Engineer: A proline set in a helix stands out at this site, on the C-terminal domain of the RNA polymerase alpha chain from bacterium A37T11. The binder is a nanobody, numbered sequentially along its chain.

The target: MEYTEDFLHQPFKELGFSKEFCAVTEHLGYFTLADLLKQTPEYLSTLPGFDRRLKLEYISYLQQKGVSHYLD

The starting nanobody: QVQLVESGGGLVQAGDSLTLSCAASGRTSGVKGTGWFRQHPGKEREFVASIIYVFDDTYYADSVKGRFTISRDDVKNMVYLQMNSLKPEDTAVYYCAALRVLGTVISVSDALYWGQGTQVTVSS

The two are predicted to dock like this:
């Protein structure tokens, strides 16, 4: 799926994600929200270090920006 | 509007089990999870358990962890709270809530819609 919102293609650090979020996702090769949105939620739940706190940070940010429907 | 109806409350003895049910109907756009909260006499509502749909992740208050289990049946739009090893301290009105905004801590402020509540009474 192609995501058209510009912020979905910006680095996590520029969006204000926590240091831990940035470290974990970027270590795994994910640098933008679009990178994560291309993966199924089931697959994301298998990633080492992507725990409850980071999952909630991810969902909360998408909901605050009005794009959480992409997780449906 | 989402309408939520709790059921399954009642009077039980300490050590017993109960299953609470939460039936959801109506438009669910923007609802990202279901939470169970409880209100002890004279106290504020407190978080008990939640399920976040996108990851099927469950979360529990420390006071119920290991004893209570939240689950859902997406086909039936039902969420369940299995309560085992009940204690008198679990006596409360239990509410289900439709959750929209998810912070790092799940609280009453995350609820969009509330059910009417169901009484659970645990006698010693």
């Amino acid at each position: 799926m192609e995501y058209t919102e510009d912020f979905l293609h910006q680095p996590f650090k520029e969006l204000g994600f926590s240091k831990e979020f940035c470290a974990v996702t970027e270590h795994l090769g994910y640098f933008t929200l679009a990178d994560l949105l291309k993966q199924t939620p089931e697959y994301l739940s298998t990633l080492p270090g992507f725990d409850r706190r980071l999952k909630l940070e991810y969902i909360s940010y998408l909901q605050q920006k009005g794009v959480s429907h992409y997780l449906d | 509007q989402v309408q939520l109806v709790e059921s399954g409350g009642g009077l039980v003895q300490a050590g017993d089990s109960l299953t609470l049910s939460c039936a959801a109907s109506g438009r669910t756009s923007g609802v990202k999870g279901t939470g169970w909260f409880r209100q002890h006499p004279g106290k504020e509502r407190e978080f008990v358990a939640s399920i976040i749909y996108v990851f099927d992740d469950t979360y529990y208050a420390d006071s119920v962890k290991g004893r209570f289990t939240i689950s859902r049946d997406d086909v039936k739009n039902m969420v369940y709270l299995q309560m085992n090893s009940l204690k008198p301290e679990d006596t409360a009105v239990y509410y289900c809530a439709a959750l929209r905004v998810l912070g790092t801590v799940i609280s009453v402020s995350d609820a969009l819609y509330w059910g009417q509540g169901t009484q659970v009474t645990v006698s010693s």

Analyst: Every structure and binding effect here is computed and would need experiments to confirm it. Initially, the binder's Val54 and Phe55 in CDR2 lie against that proline, the target's Pro41, and nearby hydrophobic residues.

Engineer: Is lysine 32 to tyrosine, together with leucine 102 to arginine, a downgrade from the start?

Analyst: Yes, a predicted downgrade. In CDR1, Lys32 hydrogen-bonds to the target's Ser68 and forms a salt bridge with its Asp72, while the backbone of Leu102 in CDR3 bonds to the target's Ser60. The variant has no reliable pose. Losing the charge pair may matter, but the two substitutions can't be separated.

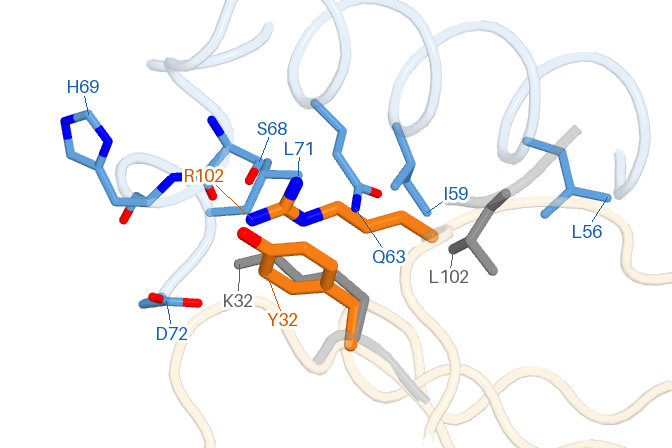
Lysine 32 to tyrosine and leucine 102 to arginine, overlaid on the earlier pose near the target's Gln63, Ser68 and Asp72, with old side chains gray, new ones orange and target residues blue. In every panel, a dashed line is a polar contact in that particular model; some don't hold up in repeat predictions, and the text doesn't count them.

Engineer: How would you describe the impact of phenylalanine 55 to serine?

Analyst: Negative, by the prediction. The binder's ring rests against the target's Pro41, Leu44, Lys55, Tyr58 and Ile59. With serine, no dependable pose emerges, probably because a small polar group leaves that largely hydrophobic pocket unfilled.

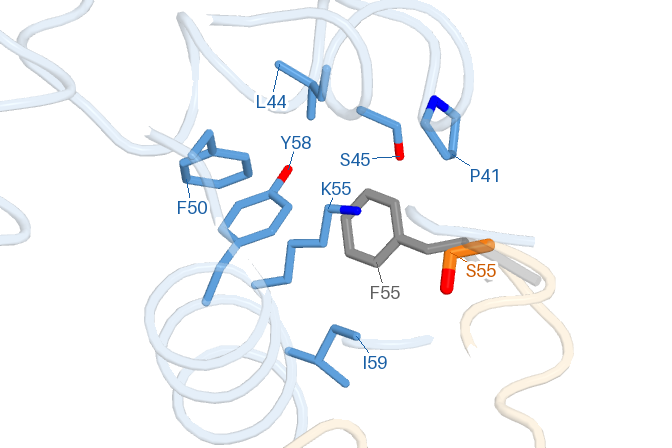
Phenylalanine 55 to serine, overlaid on the earlier pose beside the target's Pro41, Leu44, Tyr58 and Ile59.

Engineer: Pick a word for binding with valine 101 to threonine: stronger or weaker?

Analyst: Weaker, as modelled. This CDR3 valine only grazes the target's Gln63, yet the threonine variant can't be placed with confidence. Threonine is similar in shape but more polar, and so light a contact doesn't explain the loss.

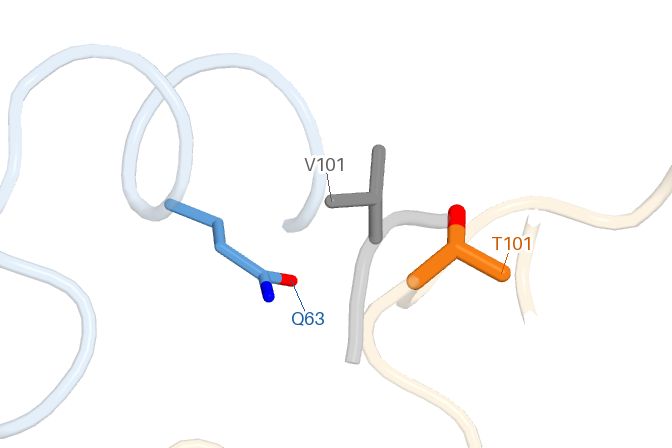
Valine 101 to threonine, overlaid on the earlier pose near the target's Gln63.

Engineer: Isoleucine 106 to leucine: keep or toss?

Analyst: Keep; predicted binding improves greatly, and this becomes the current lead. Neither residue at this CDR3 position holds a steady contact with the target. Elsewhere, the binder's Lys32 gains packing and a backbone hydrogen bond at the target's Ser68, and the backbone of the binder's Thr58 bonds to the target's Arg52. Moving the side chain's branch point may let the loop settle differently, an indirect effect.

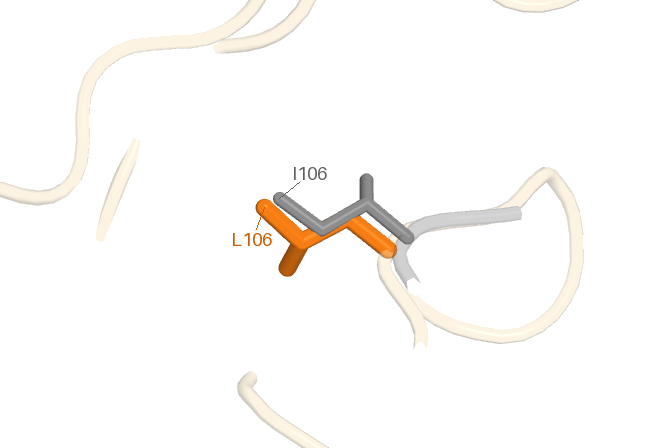
Isoleucine 106 to leucine, with no target residue close enough to draw.

Engineer: Could you tell me whether isoleucine 52 to phenylalanine improves affinity?

Analyst: No, predicted affinity drops sharply. The binder's Ile52, in CDR2, just brushes the target's Leu56 and Ile59, and the variant has no credible pose. The position may not tolerate a bulky ring.

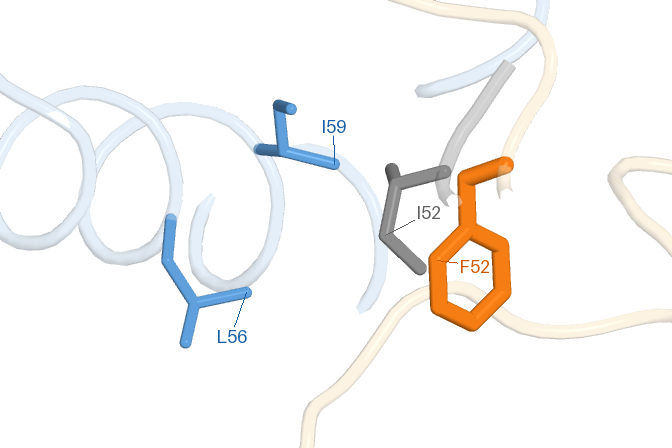
Isoleucine 52 to phenylalanine near the target's Leu56 and Ile59.

Engineer: Should tyrosine 59 to aspartate count as a downgrade from the current lead?

Analyst: No, essentially a lateral move in the predictions, so the lead stands. The CDR2 tyrosine lies against the target's Arg52 and Leu56. Aspartate gives up Leu56 but forms a salt bridge with Arg52, as does the binder's Asp57. The binder's Phe55 also reaches the target's Phe50, while its Val54 loses the target's Ile59. Charge pairing seems to offset the lost packing.

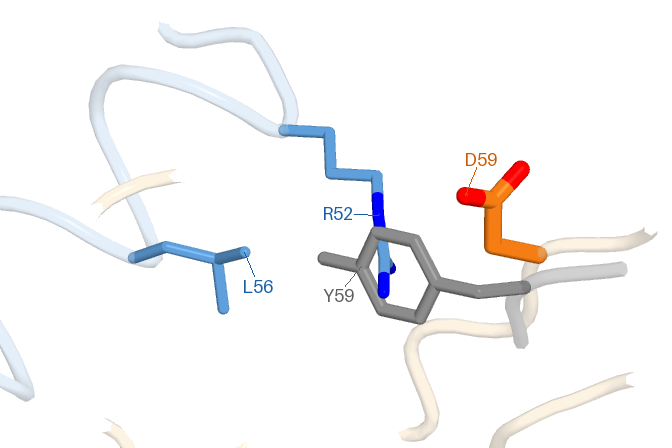
Tyrosine 59 to aspartate beside the target's Arg52 and Leu56.

Engineer: What is the impact of glycine 30 to proline with isoleucine 52 to proline?

Analyst: Strongly negative, the predictions say. The backbone of Gly30 in CDR1 bonds to the target's Gln63, and the binder's Ile52 lightly touches the target's Leu56 and Ile59. No trustworthy pose remains. Proline restricts the backbone and lacks an amide hydrogen, so either substitution could distort its loop.

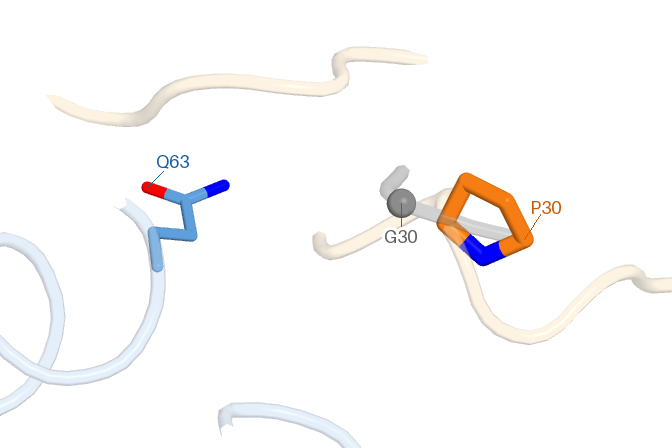
Glycine 30 to proline near the target's Gln63.

Engineer: Phenylalanine 55 to tryptophan: stronger or weaker?

Analyst: Much weaker, as computed. Tryptophan still meets the target's Pro41, Lys55, Tyr58 and Ile59, and adds a hydrogen bond to the Pro41 backbone, but it loses Leu44. The larger ring probably seats less well, and the extra bond doesn't compensate.

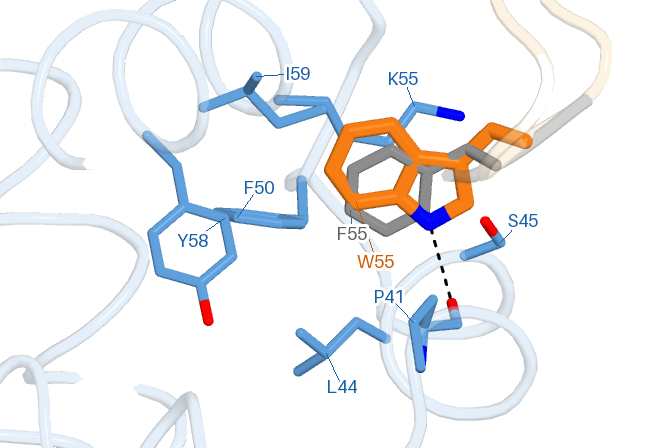
Phenylalanine 55 to tryptophan among the target's Pro41, Leu44, Lys55, Tyr58 and Ile59.

Engineer: Tyrosine 59 to glutamine plus valine 101 to asparagine: keep or toss?

Analyst: Toss; expected binding worsens greatly. Glutamine trades tyrosine's packing on the target's Arg52 and Leu56 for a glancing touch of Arg52. In the current lead, Val101 sits against the target's Ile59 and Ser60, with its backbone bonded to Gln63, whereas asparagine only skims Gln63. The binder's Gly30 and Lys32 lose contacts too, despite new ones from its Asp57 and Leu102. Lost packing at either position could be responsible.

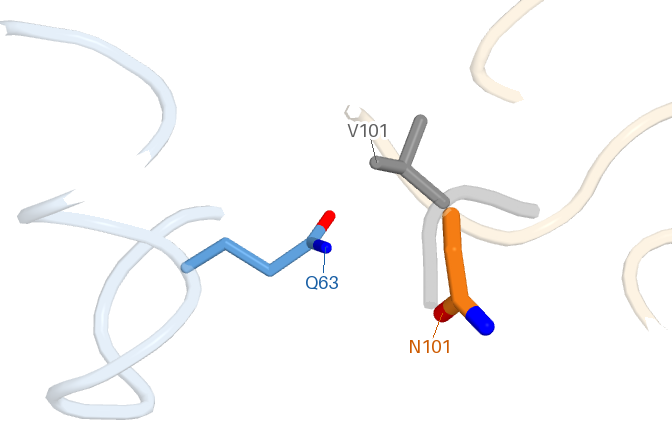
Valine 101 to asparagine near the target's Gln63, with the old binder overlaid on the new pose.

Engineer: Does lysine 32 to glutamine improve affinity?

Analyst: No, predicted affinity is steady, and the lead is unchanged. Glutamine loses the salt bridge to the target's Asp72 and the packing and backbone bond at Ser68. It keeps a hydrogen bond to Ser68 and settles against the target's Ile59 and Gln63. A long polar side chain apparently serves here even without a charge.

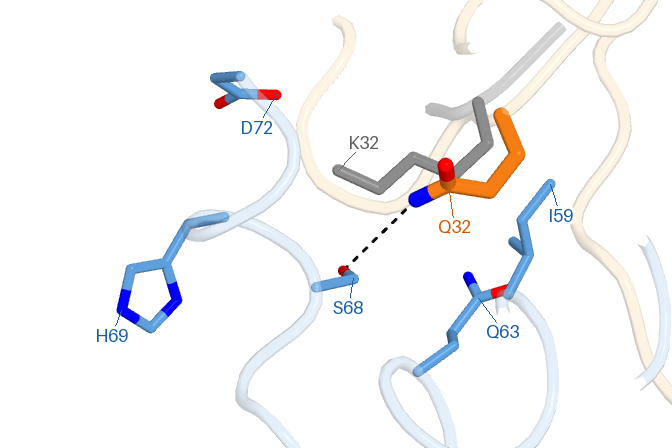
Lysine 32 to glutamine near the target's Ile59, Gln63, Ser68 and Asp72.

Engineer: Is glycine 30 to asparagine with valine 101 to serine a downgrade?

Analyst: Yes, a large predicted downgrade. Both original residues bond through their backbones to the target's Gln63, and the valine also covers its Ile59 and Ser60. The variant has no convincing pose. That fits a need for a nonpolar residue at the binder's position 101, though replacing the flexible glycine could also hurt.

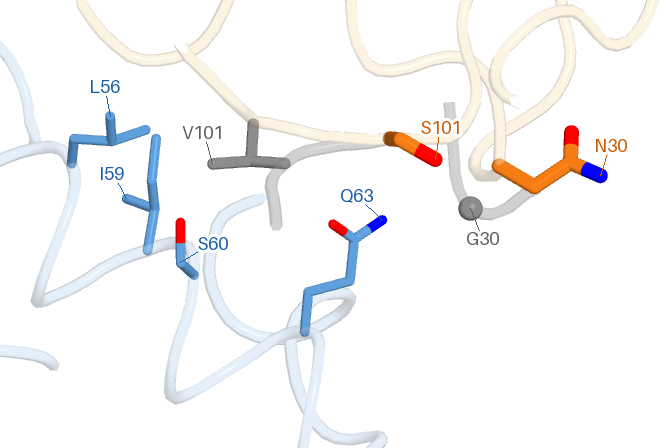
Glycine 30 to asparagine and valine 101 to serine near the target's Ile59, Ser60 and Gln63.

Engineer: How would you describe arginine 100 to lysine together with leucine 102 to glycine?

Analyst: Positive, by the prediction, and both carry forward in the current lead. Lysine, like arginine, only grazes the target's Gln63. Leucine brushes the target's Ser60 and Gln64, and glycine only Ser60. These contacts don't explain the gain. Less bulk on either side of the binder's Val101 may help CDR3 settle, but neither substitution can be credited alone.

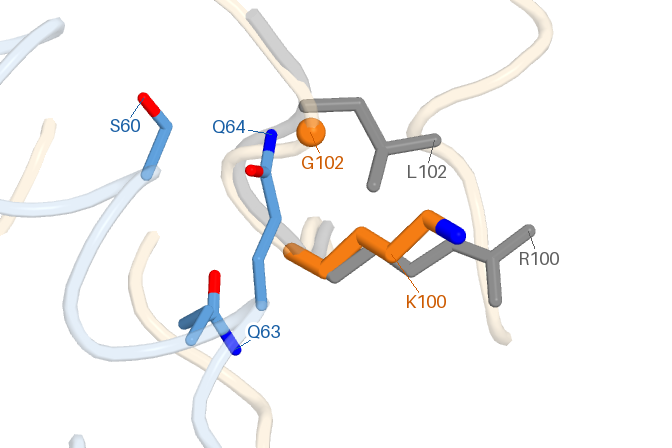
Arginine 100 to lysine and leucine 102 to glycine near the target's Ser60, Gln63 and Gln64.

Engineer: Threonine 58 to valine with glycine 102 to serine: stronger or weaker?

Analyst: Neither; about equal as modelled, so the lead stays. The binder's residue 58 bonds to the target's Arg52 through its backbone, which valine does too. Serine, like glycine, scarcely meets the target's Ser60. Neither side chain seems to contribute much.

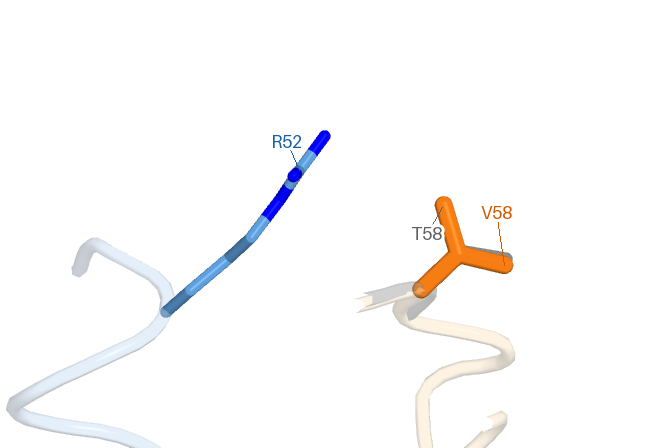
Threonine 58 to valine beside the target's Arg52.

Engineer: Threonine 104 to valine: keep or toss?

Analyst: Either. Predicted binding is unaffected, and the lead retains threonine. Both residues at this CDR3 position rest against the target's Glu57, which suggests that shape matters more than the hydroxyl.

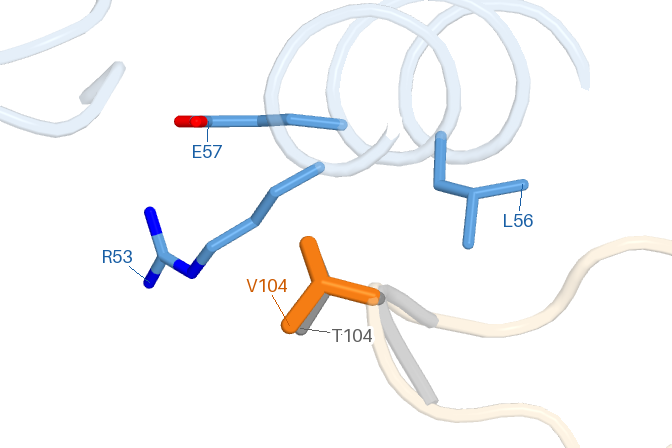
Threonine 104 to valine near the target's Arg53, Leu56 and Glu57.

Engineer: Would valine 101 to glycine, combined with threonine 104 to valine, improve affinity?

Analyst: No, computed affinity falls steeply. Val101 now lies against the target's Leu56, Ile59 and Ser60 and bonds to Gln63, while glycine keeps only faint contact. The binder's Val104 leaves the target's Glu57, and its Gly30 and Lys32 lose contacts at the target's Gln63 and Ser68. Since the substitution at 104 is neutral alone, removing Val101 is the likely cause, loosening both loops.

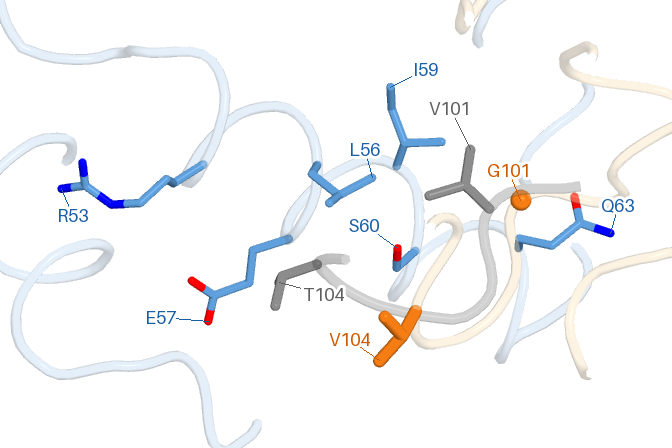
Valine 101 to glycine and threonine 104 to valine near the target's Leu56, Glu57, Ile59, Ser60 and Gln63.

Engineer: Should phenylalanine 55 to lysine be considered a downgrade?

Analyst: Yes, a severe one in the predictions. Phenylalanine fills the pocket of the target's Pro41, Leu44, Lys55, Tyr58 and Ile59, and the lysine variant has no reliable pose. A flexible, positive side chain is probably a poor match for a hydrophobic pocket already bordered by a lysine.

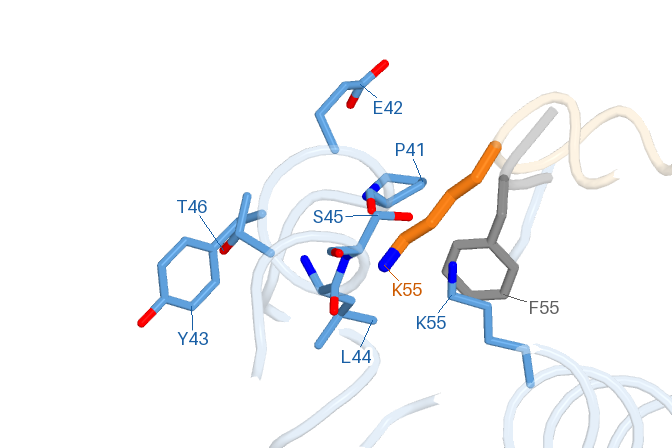
Phenylalanine 55 to lysine, overlaid on the earlier pose near the target's Pro41, Leu44 and Lys55.

Engineer: Which design comes out best overall?

Analyst: The one carrying isoleucine 106 to leucine, arginine 100 to lysine and leucine 102 to glycine. It is predicted to bind far better than the start, with a confidently modelled interface.

Its sequence: QVQLVESGGGLVQAGDSLTLSCAASGRTSGVKGTGWFRQHPGKEREFVASIIYVFDDTYYADSVKGRFTISRDDVKNMVYLQMNSLKPEDTAVYYCAALKVGGTVLSVSDALYWGQGTQVTVSS

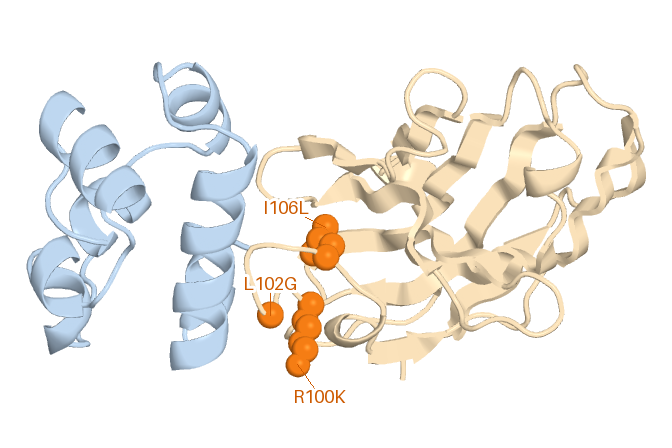
The final complex, with the target pale blue, the binder pale orange and the side chains that differ from the start as orange spheres.

Engineer: So what does this target want from a binder?

Analyst: The predictions favor two hydrophobic anchors. One is Phe55, beside Val54, in the pocket around the target's Pro41. The other is Val101, against the target's Leu56, Ile59 and Ser60. Around them, the backbones of the binder's Gly30 and Val101 bond to the target's Gln63, and the binder's Asp57 pairs with the target's Arg52 and Lys55.

On the binder, position 32 accepts lysine or glutamine to reach the target's Ser68. Position 59 accepts tyrosine for packing or aspartate for charge, and 104 takes threonine or valine. Leucine is favored at 106, as is lysine at 100 paired with a small residue at 102, although these hardly touch the target.

The predictions argue against small, charged or oversized residues at the binder's position 55, polar residues or glycine at 101, a bulky ring at 52, and prolines placed together at 30 and 52.